The target is an HTH marR-type domain-containing protein.

Target sequence: MLEAVIGILGRSVFPEDKLRDMVTKYKKNPEQYVRGYNLCDGEHAVIDIAKEIGVAGPTLSPILTDWKDRGIIYEVTKTGGKFYRKLYKLEEKHREQSNEDKVPKPTPTSESALAEQPEKTPSIDN

Starting nanobody (VHH), numbered sequentially along the chain: QVQLQESGGGLVQAGGSLRLSCAASGTTISTNNMGWYRQAPGKEREFVAAIGRDGYTLYADSVKGRFTISRDNAKNTVYLQMNSLKPEDTAVYYCAVSSSKYTLYEGYDYWGQGTQVTVSS

The predicted pose of the binder on its target:
């Protein structure tokens, strides 16, 4: 199967520690991006992955483009959106033990970017 | 005290190029994440490009392939090379540095004053 060959070659070029580093580098909530990487299965559109891992689509899109350009995912031709496939699955860590139901998911701010400081502190604007 | 000073902005025809510079003082750029943002009139400030302490780069989709972020650690300066400029690139461009190591996409604490880039059609 072509996917099995890609997985074998992917492990040779990107050993698991290297692949995990590339997926989690510069991420506030790295495990959400490991889950996002694993959702790159050729069947989830970018917007669906973003929703599932709790990041905004505009945050995820440039990250997936970056991963594609670095060779750790590849684009699959499909109608209905952009679809990507991982080289192979990364081991997922356990979910956080929530402090409470009121703070359900790590999703809130993983997005790294936007939730914490989408537009920079106002103080620097002036 | 961390200070960032942008320069290199100006007026340029569409299809042209500019190189922005951001000189830093009060911090060492080689140990920090550095970024460029831009803000057009009436719009929110948006991410353009970032370079991490280890040299990792990330670009907004709208500029990828046209803009290149780089740095010169000896001069403590970050650059943004902007090629194939379009009128929609017109904005004030801001340099930023993060005291956090979490992301290249956000978490920037210190900002420059900005430099105007105007791309005429």
């Amino acid at each position: 199967m072509l996917e099995a060959v890609i997985g074998i070659l992917g492990r040779s070029v990107f050993p698991e520690d290297k692949l995990r580093d590339m997926v989690t580098k510069y991420k506030k909530n790295p495990e959400q991006y490991v889950r996002g990487y694993n959702l790159c299965d050729g069947e989830h559109a970018v917007i669906d992955i973003a929703k599932e891992i709790g990041v905004a689509g505009p945050t995820l899109s440039p990250i997936l483009t970056d991963w594609k350009d670095r060779g750790i995912i590849y684009e699959v031709t499909k109608t209905g959106g952009k679809f990507y496939r991982k080289l192979y699955k990364l081991e997922e860590k356990h979910r956080e033990q929530s402090n409470e139901d009121k703070v359900p998911k790590p999703t809130p701010t993983s997005e790294s970017a936007l939730a914490e400081q989408p537009e920079k502190t106002p103080s620097i604007d002036n | 005290q961390v200070q960032l000073q942008e320069s290199g902005g100006g007026l340029v025809q569409a299809g042209g190029s500019l190189r922005l510079s951001c000189a830093a003082s009060g911090t060492t750029i080689s140990t920090n994440n550095m970024g460029w943002y831009r803000q057009a009139p009436g719009k929110e400030r948006e991410f353009v490009a970032a370079i991490g302490r280890d040299g990792y780069t990330l670009y907004a989709d709208s500029v990828k392939g046209r803009f290149t972020i780089s740095r010169d650690n000896a001069k403590n300066t970050v650059y943004l090379q902007m090629n194939s400029l379009k009128p929609e690139d017109t904005a004030v461009y801001y340099c930023a540095v993060s005291s956090s190591k979490y992301t290249l996409y956000e978490g920037y604490d210190y900002w420059g004053q900005g430099t105007q880039v105007t791309v005429s059609s």

All structures and binding outcomes here are computational predictions, not measurements.

## Mutant 1: Glu106→Ile

Glu106, in the binder's CDR3, has no consistent contact with the target. Glu106→Ile trades its carboxylate for a branched hydrocarbon. The calculation disfavors the mutant, and the starting design remains the parent sequence. No reliable binding pose emerges, and no lost contact explains the result. The glutamate may matter indirectly, through its charge or the shape of the loop.

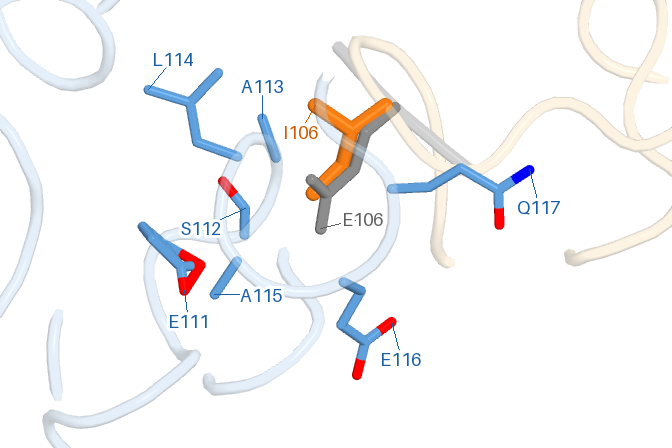
Glu106→Ile overlaid on the parent pose, with the old side chain gray, the new one orange and target residues Glu111 through Gln117 blue. Only one of the repeated predictions is pictured each time, with dashes for its possible hydrogen bonds; the text goes by what most predictions agree on, which may be fewer bonds.

## Mutant 2: Gly52→Asp and Leu104→Ile

Both binder positions face the target's Tyr26: Gly52 in CDR2 grazes it, and Leu104 in CDR3 rests against it. Together, Gly52→Asp and Leu104→Ile are strongly disfavored, and the parent sequence stays. The mutant cannot be placed on the target with confidence. Aspartate may crowd the tyrosine, or isoleucine may fit it poorly, but this pair cannot separate the two effects.

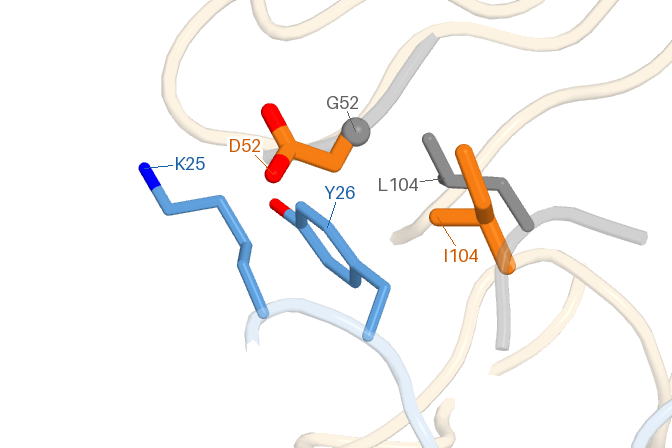
Gly52→Asp and Leu104→Ile overlaid on the parent pose, with target Lys25 and Tyr26.

## Mutant 3: Leu104→Val

Leu104→Val shortens the CDR3 side chain that lies against target Tyr26 while keeping it hydrophobic. This mutation is disfavored by the calculation and is dropped. The bound arrangement becomes uncertain. Valine is one carbon shorter and branches next to the backbone, so it probably lacks the reach to cover the ring as leucine does.

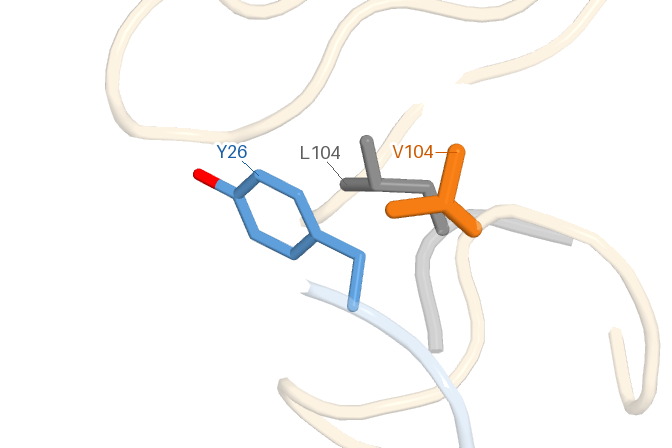
Leu104→Val beside target Tyr26.

## Mutant 4: Asp109→Ile

Asp109→Ile removes a negative charge near the end of CDR3, where the aspartate has no regular partner on the target. The calculation disfavors it, leaving the parent sequence in place. There is no dependable pose, and direct contacts do not account for the loss. A hydrophobic side chain here might alter how the loop sits.

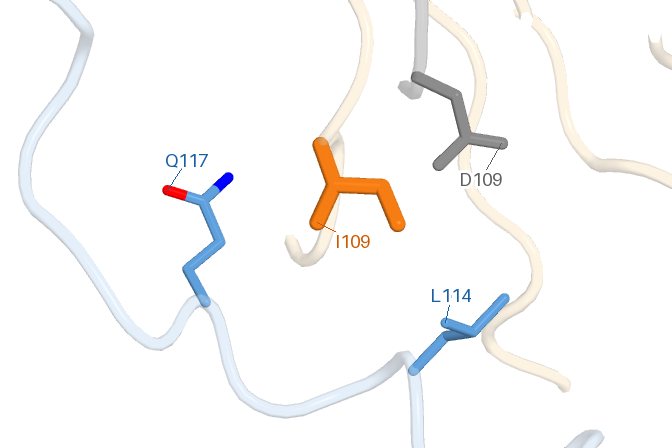
Asp109→Ile with target Leu114 and Gln117.

## Mutant 5: Tyr56→Glu

The binder's Tyr56, in CDR2, nestles against target Lys25, Tyr26 and Arg70 and hydrogen bonds to Asp66 and Arg70. Tyr56→Glu replaces its ring with a flexible acid. The mutant is strongly disfavored and is set aside. No convincing complex is predicted. Glutamate could in principle pair with the lysine or arginine, but it gives up a broad packing surface and may be repelled by Asp66.

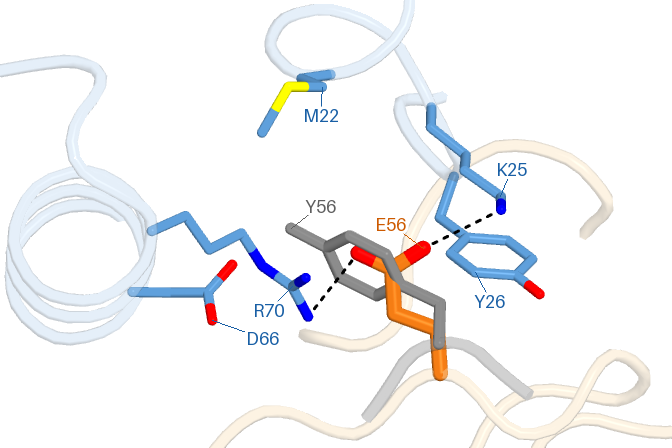
Tyr56→Glu among target Met22, Lys25, Tyr26, Asp66 and Arg70.

## Mutant 6: Glu106→Gly

Glu106→Gly removes the side chain from a CDR3 position that makes no lasting target contact. It is disfavored relative to the parent sequence, which is retained. The pose is unresolved. Glycine may loosen the loop, but since isoleucine also does poorly here, the loss of the carboxylate is a plausible common cause.

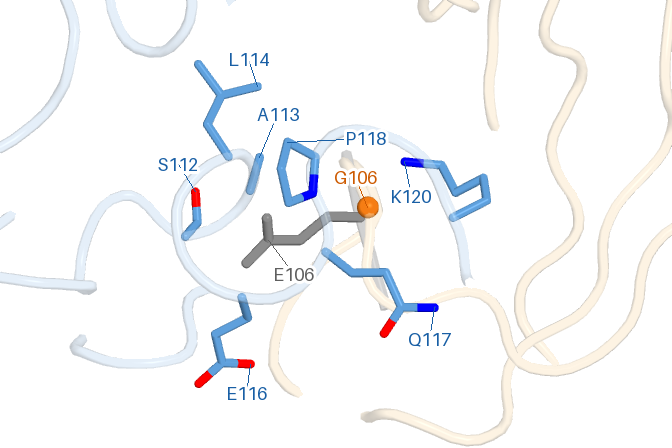
Glu106→Gly overlaid on the parent pose, with target residues including Leu114, Glu116, Gln117 and Lys120.

## Mutant 7: Glu106→Arg

Glu106→Arg reverses the charge of the same glutamate, which has no fixed partner across the interface. The calculation strongly disfavors the reversal, so Glu106 stays. No trustworthy pose is found. Two neutral replacements hurt and a positive one hurts more, suggesting a preference for negative charge. Longer-range attraction to the target's Lys25, Lys27 and Lys28 is one possibility, though no contact demonstrates it.

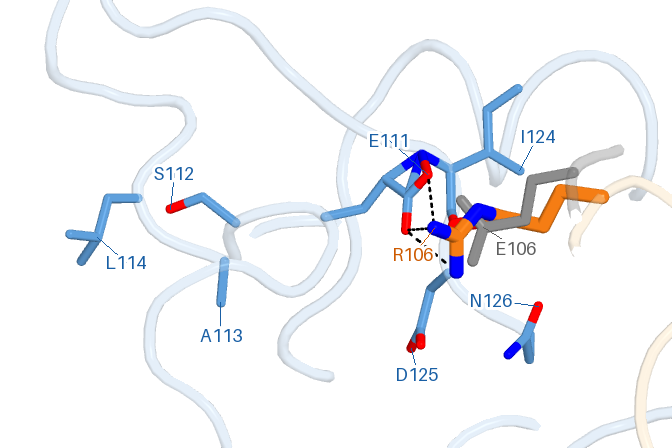
Glu106→Arg with target Glu111 through Leu114 and Ile124 through Asn126.

## Mutant 8: Asp54→Leu and Tyr56→Leu

In CDR2, Asp54 forms a salt bridge with target Lys25 and both hydrogen bonds to and leans on Tyr26. Binder Tyr56 spans target Lys25, Tyr26, Asp66 and Arg70. Combining Asp54→Leu with Tyr56→Leu is strongly disfavored, and neither is kept. The binder has no well-defined placement. Leucine side chains can supply neither the salt bridge nor hydrogen bonds and lack a flat ring, which likely matters, although each mutation's share is unknown.

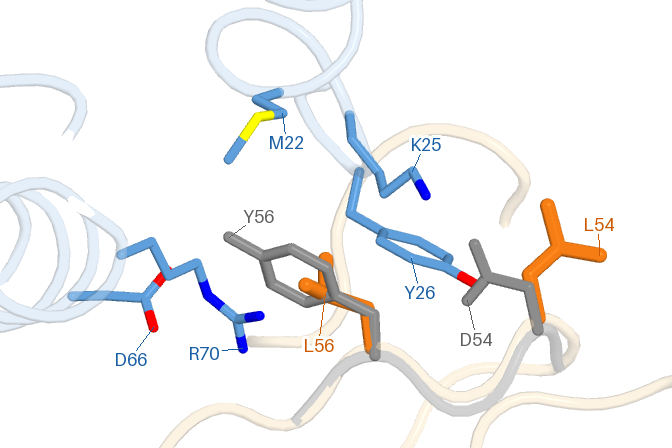
Asp54→Leu and Tyr56→Leu overlaid on the parent pose, with target Met22, Lys25, Tyr26, Asp66 and Arg70.

## Mutant 9: Tyr105→Pro

Tyr105 in CDR3 sits against Thr59, on a target helix. Tyr105→Pro exchanges the aromatic side chain for a small ring tied to the backbone. The calculation disfavors this mutant, and the parent sequence is unchanged. Its pose is uncertain. Proline restricts the backbone and may distort the loop right beside the binder's Leu104.

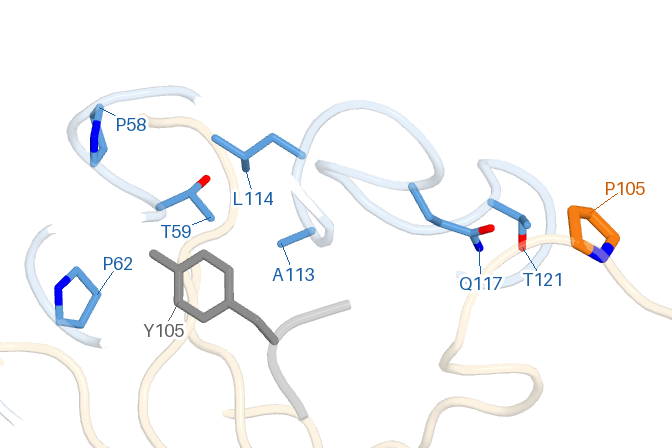
Tyr105→Pro overlaid on the parent pose, with target residues including Pro58, Thr59 and Pro62.

## Mutant 10: Gly107→His

Gly107→His adds an imidazole side chain at a CDR3 position with no persistent target contact. The calculation is essentially indifferent, and the parent sequence keeps glycine. Histidine finds no steady partner either. The position appears to have room for a larger residue without gaining anything from it.

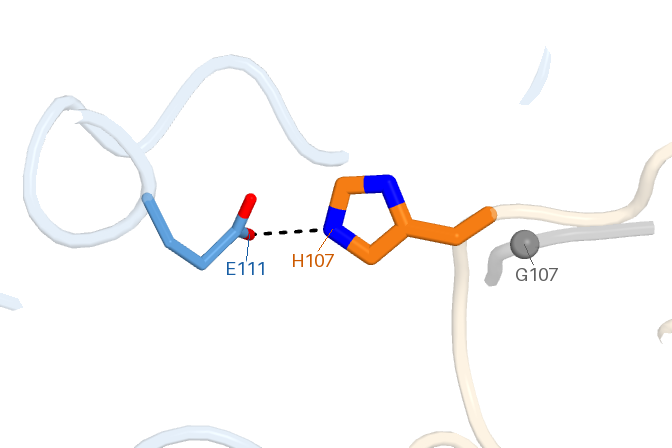
Gly107→His with target Glu111.

## Mutant 11: Tyr56→Phe and Tyr105→Phe

Tyr56→Phe and Tyr105→Phe each remove a hydroxyl from the binder. Tyr56 hydrogen bonds to target Asp66 and Arg70 in addition to its ring packing, while Tyr105 lies on target Thr59. The double mutant is disfavored and is not carried forward. It yields no reliable pose. Lost hydrogen bonding or reduced size at 56 could be responsible, but so could the less polar ring at 105.

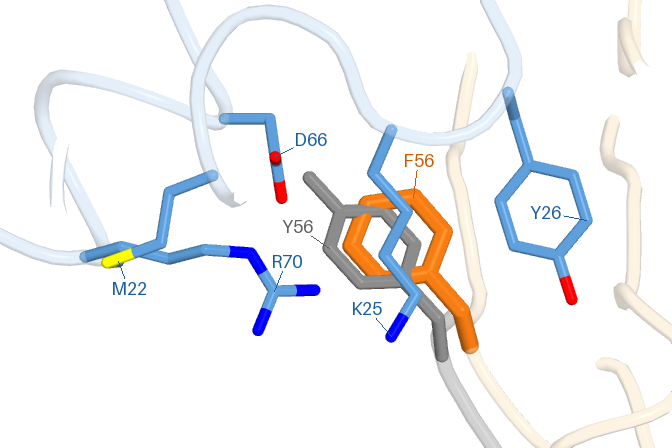
Tyr56→Phe with target Met22, Lys25, Tyr26, Asp66 and Arg70.

## Mutant 12: Tyr105→Met

Tyr105→Met replaces the CDR3 ring resting on target Thr59 with a flexible, unbranched thioether. The mutant is strongly favored by the calculation and becomes the parent sequence. Met105 only brushes target Pro58, Thr59 and Pro62, so new contacts hardly explain a gain this large. A slimmer, more adaptable side chain may let the loop settle against the helix more easily.

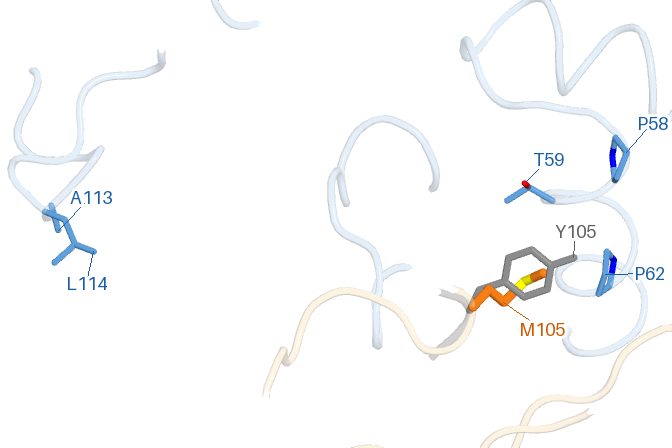
Tyr105→Met with target Pro58, Thr59, Pro62, Ala113 and Leu114.

## Mutant 13: Tyr56→Ala

In the Met105 parent sequence, binder Tyr56 packs against target Lys25, Tyr26, Asp66 and Arg70, hydrogen bonding to the last two. Tyr56→Ala cuts it back to a methyl group. The calculation strongly disfavors the truncation, and tyrosine is retained. No clear binding mode remains. Alanine is probably far too small to bridge the target's loop and helix.

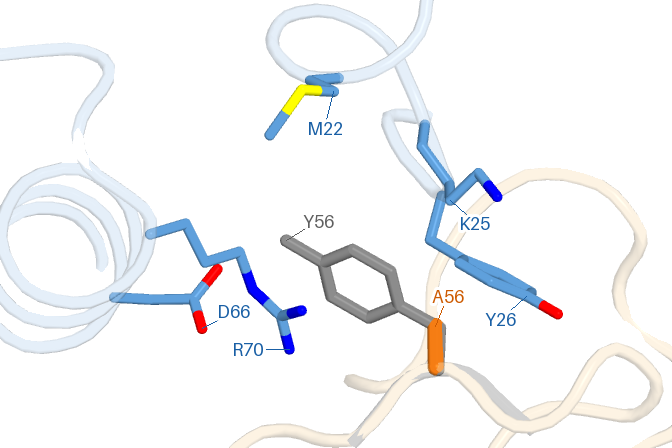
Tyr56→Ala overlaid on the parent pose, with target Met22, Lys25, Tyr26, Asp66 and Arg70.

## Mutant 14: Tyr56→Thr

Tyr56→Thr puts a short, hydroxyl-bearing side chain where the binder's tyrosine meets those same four target residues. It is strongly disfavored, and the parent sequence holds. The complex is not confidently predicted. A hydroxyl alone seems insufficient: threonine carries it close to the backbone and has no ring to fill the space.

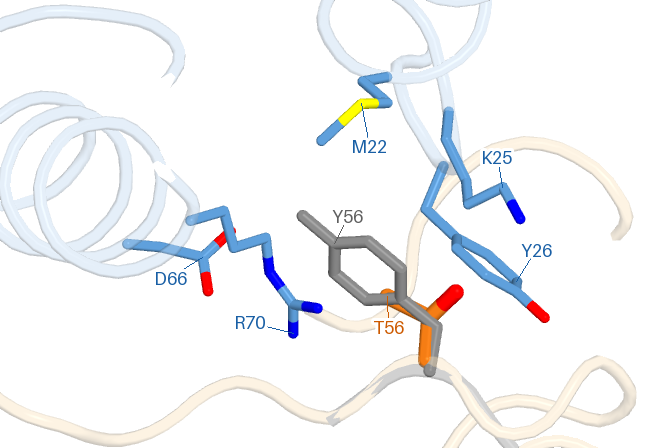
Tyr56→Thr overlaid on the parent pose, with target Met22, Lys25, Tyr26, Asp66 and Arg70.

## Mutant 15: Arg53→Tyr and Tyr102→Asn

Arg53 in CDR2 makes a backbone hydrogen bond to target Tyr26. Tyr102 in CDR3 pairs backbone to backbone with target Lys27 and lies against Lys28. The calculation favors Arg53→Tyr with Tyr102→Asn, and both join Met105 in the parent sequence.

Tyr53 keeps the backbone bond and adds packing against Tyr26. Asn102 preserves the old contacts and adds a main-chain hydrogen bond with Lys28. Elsewhere, binder Met105 gains contact with target Ile63. Fuller coverage of Tyr26 and longer backbone pairing could both help, and neither mutation can be credited alone.

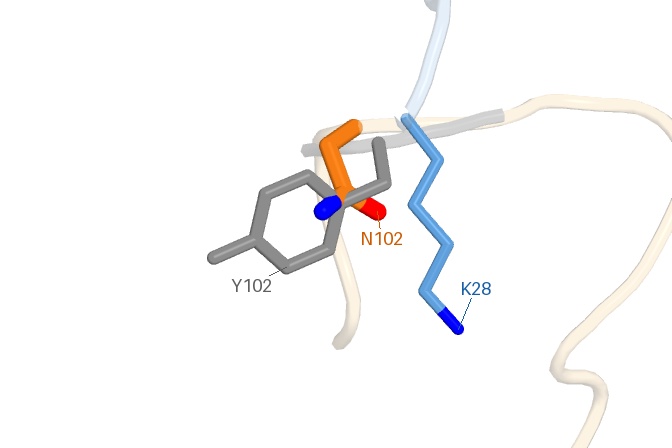
Tyr102→Asn beside target Lys28.

## Mutant 16: Met105→Gln

Binder Met105 now lies against target Thr59 and Ile63. Met105→Gln keeps a similar length but ends in a polar amide. The mutation is favored by the calculation and enters the parent sequence.

Gln105 stays against Thr59 and hydrogen bonds to its backbone, giving up the Ile63 contact. The pose shifts, and binder Leu58 gains packing with target Pro62. Glutamine likely retains methionine's flexibility while adding a directional anchor, though the shift may also contribute.

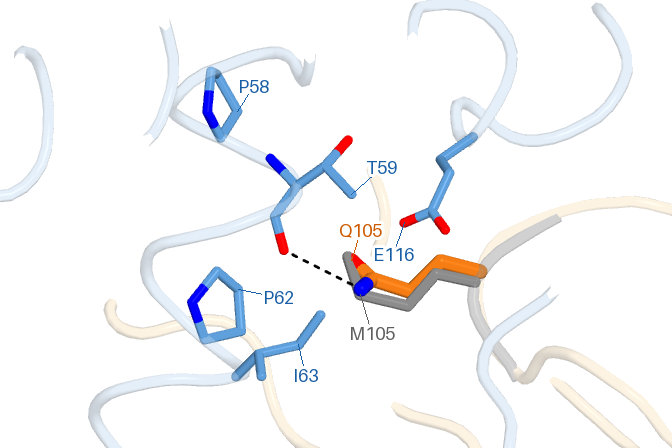
Met105→Gln with the old binder overlaid on the new pose, beside target Pro58, Thr59, Pro62, Ile63 and Glu116.

## Mutant 17: Tyr56→Trp

Tyr56→Trp enlarges the CDR2 aromatic that contacts target Lys25, Tyr26 and Arg70 and hydrogen bonds to Asp66 and Arg70. The calculation rates the two about equal, so the parent sequence keeps tyrosine.

Trp56 loses both hydrogen bonds but retains the packing and reaches target Met22, while binder Leu58 picks up target Ile63. Extra packing may offset the lost bonds. Set against glutamate, alanine and threonine, this suggests that a large aromatic surface is the main requirement.

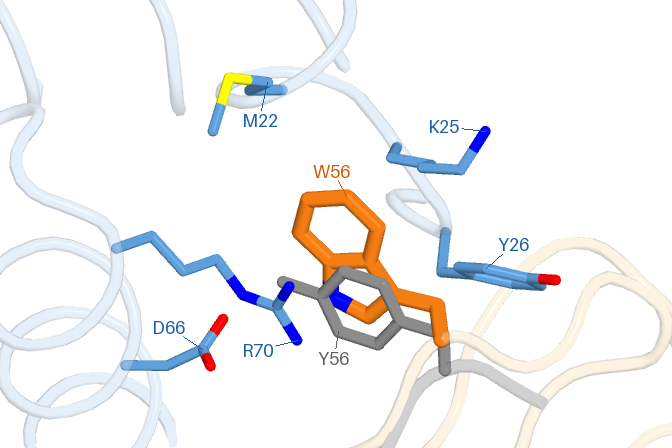
Tyr56→Trp among target Met22, Lys25, Tyr26, Asp66 and Arg70.

## Mutant 18: Gly52→Asp

Gly52→Asp, this time alone, adds a charged side chain where CDR2 just skims target Tyr26. The calculation strongly disfavors it, and glycine stays. No credible pose results, probably because there is no room for a carboxylate beside the ring. This mutation could account for much of the loss in mutant 2, although the parent sequence differs.

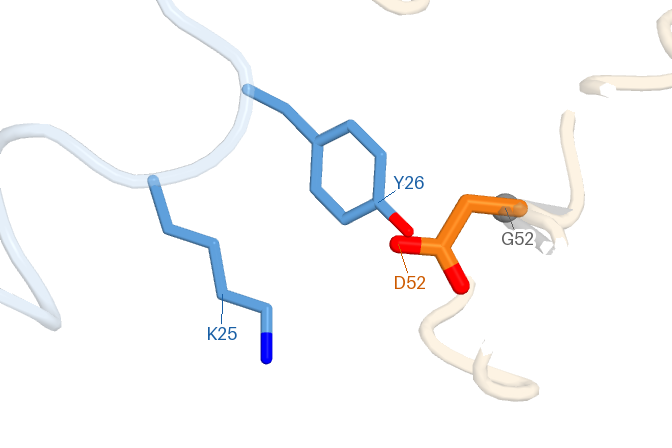
Gly52→Asp overlaid on the parent pose, with target Lys25 and Tyr26.

## Resulting design

The best design is mutant 16, which carries Arg53→Tyr, Tyr102→Asn and Tyr105→Gln relative to the start. It is strongly favored over the starting nanobody, and its interface is predicted with confidence.

Final sequence: QVQLQESGGGLVQAGGSLRLSCAASGTTISTNNMGWYRQAPGKEREFVAAIGYDGYTLYADSVKGRFTISRDNAKNTVYLQMNSLKPEDTAVYYCAVSSSKNTLQEGYDYWGQGTQVTVSS

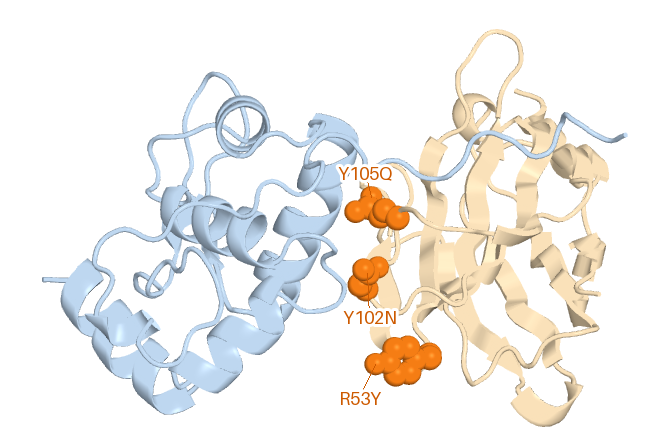
The whole final complex, with the target pale blue, the binder pale orange and the side chains that differ from the start as orange spheres.

## What the predictions favor

The predictions favor a binder that holds both the target's Lys25 to Lys28 loop and its helical surface from Thr59 to Arg70. On the loop, target Tyr26 is surrounded by binder Tyr53, Asp54, Tyr56 and Leu104. Asp54 also pairs with target Lys25, and binder Asn102 bonds to the backbone of Lys27 and Lys28. Tyr53 and Asn102 are supported only as a pair. Position 56 links loop and helix and does best with a large aromatic, either tyrosine or tryptophan.

On the helical surface, binder position 105 prefers a flexible, unbranched side chain, and glutamine, which hydrogen bonds to target Thr59, is the best of those tried. Binder Thr57 and Leu58 add modelled contacts, as do framework Asp61 with target Ser61 and Thr65 and framework Lys64 with target Asp69, though none of these four is tested by mutation.

The predictions argue against aspartate in place of Gly52, small or acidic residues at 56, shortening Leu104 to valine, and proline at 105. They also favor keeping the binder's Glu106 and Asp109 despite their lack of steady contacts, and especially avoiding arginine at 106.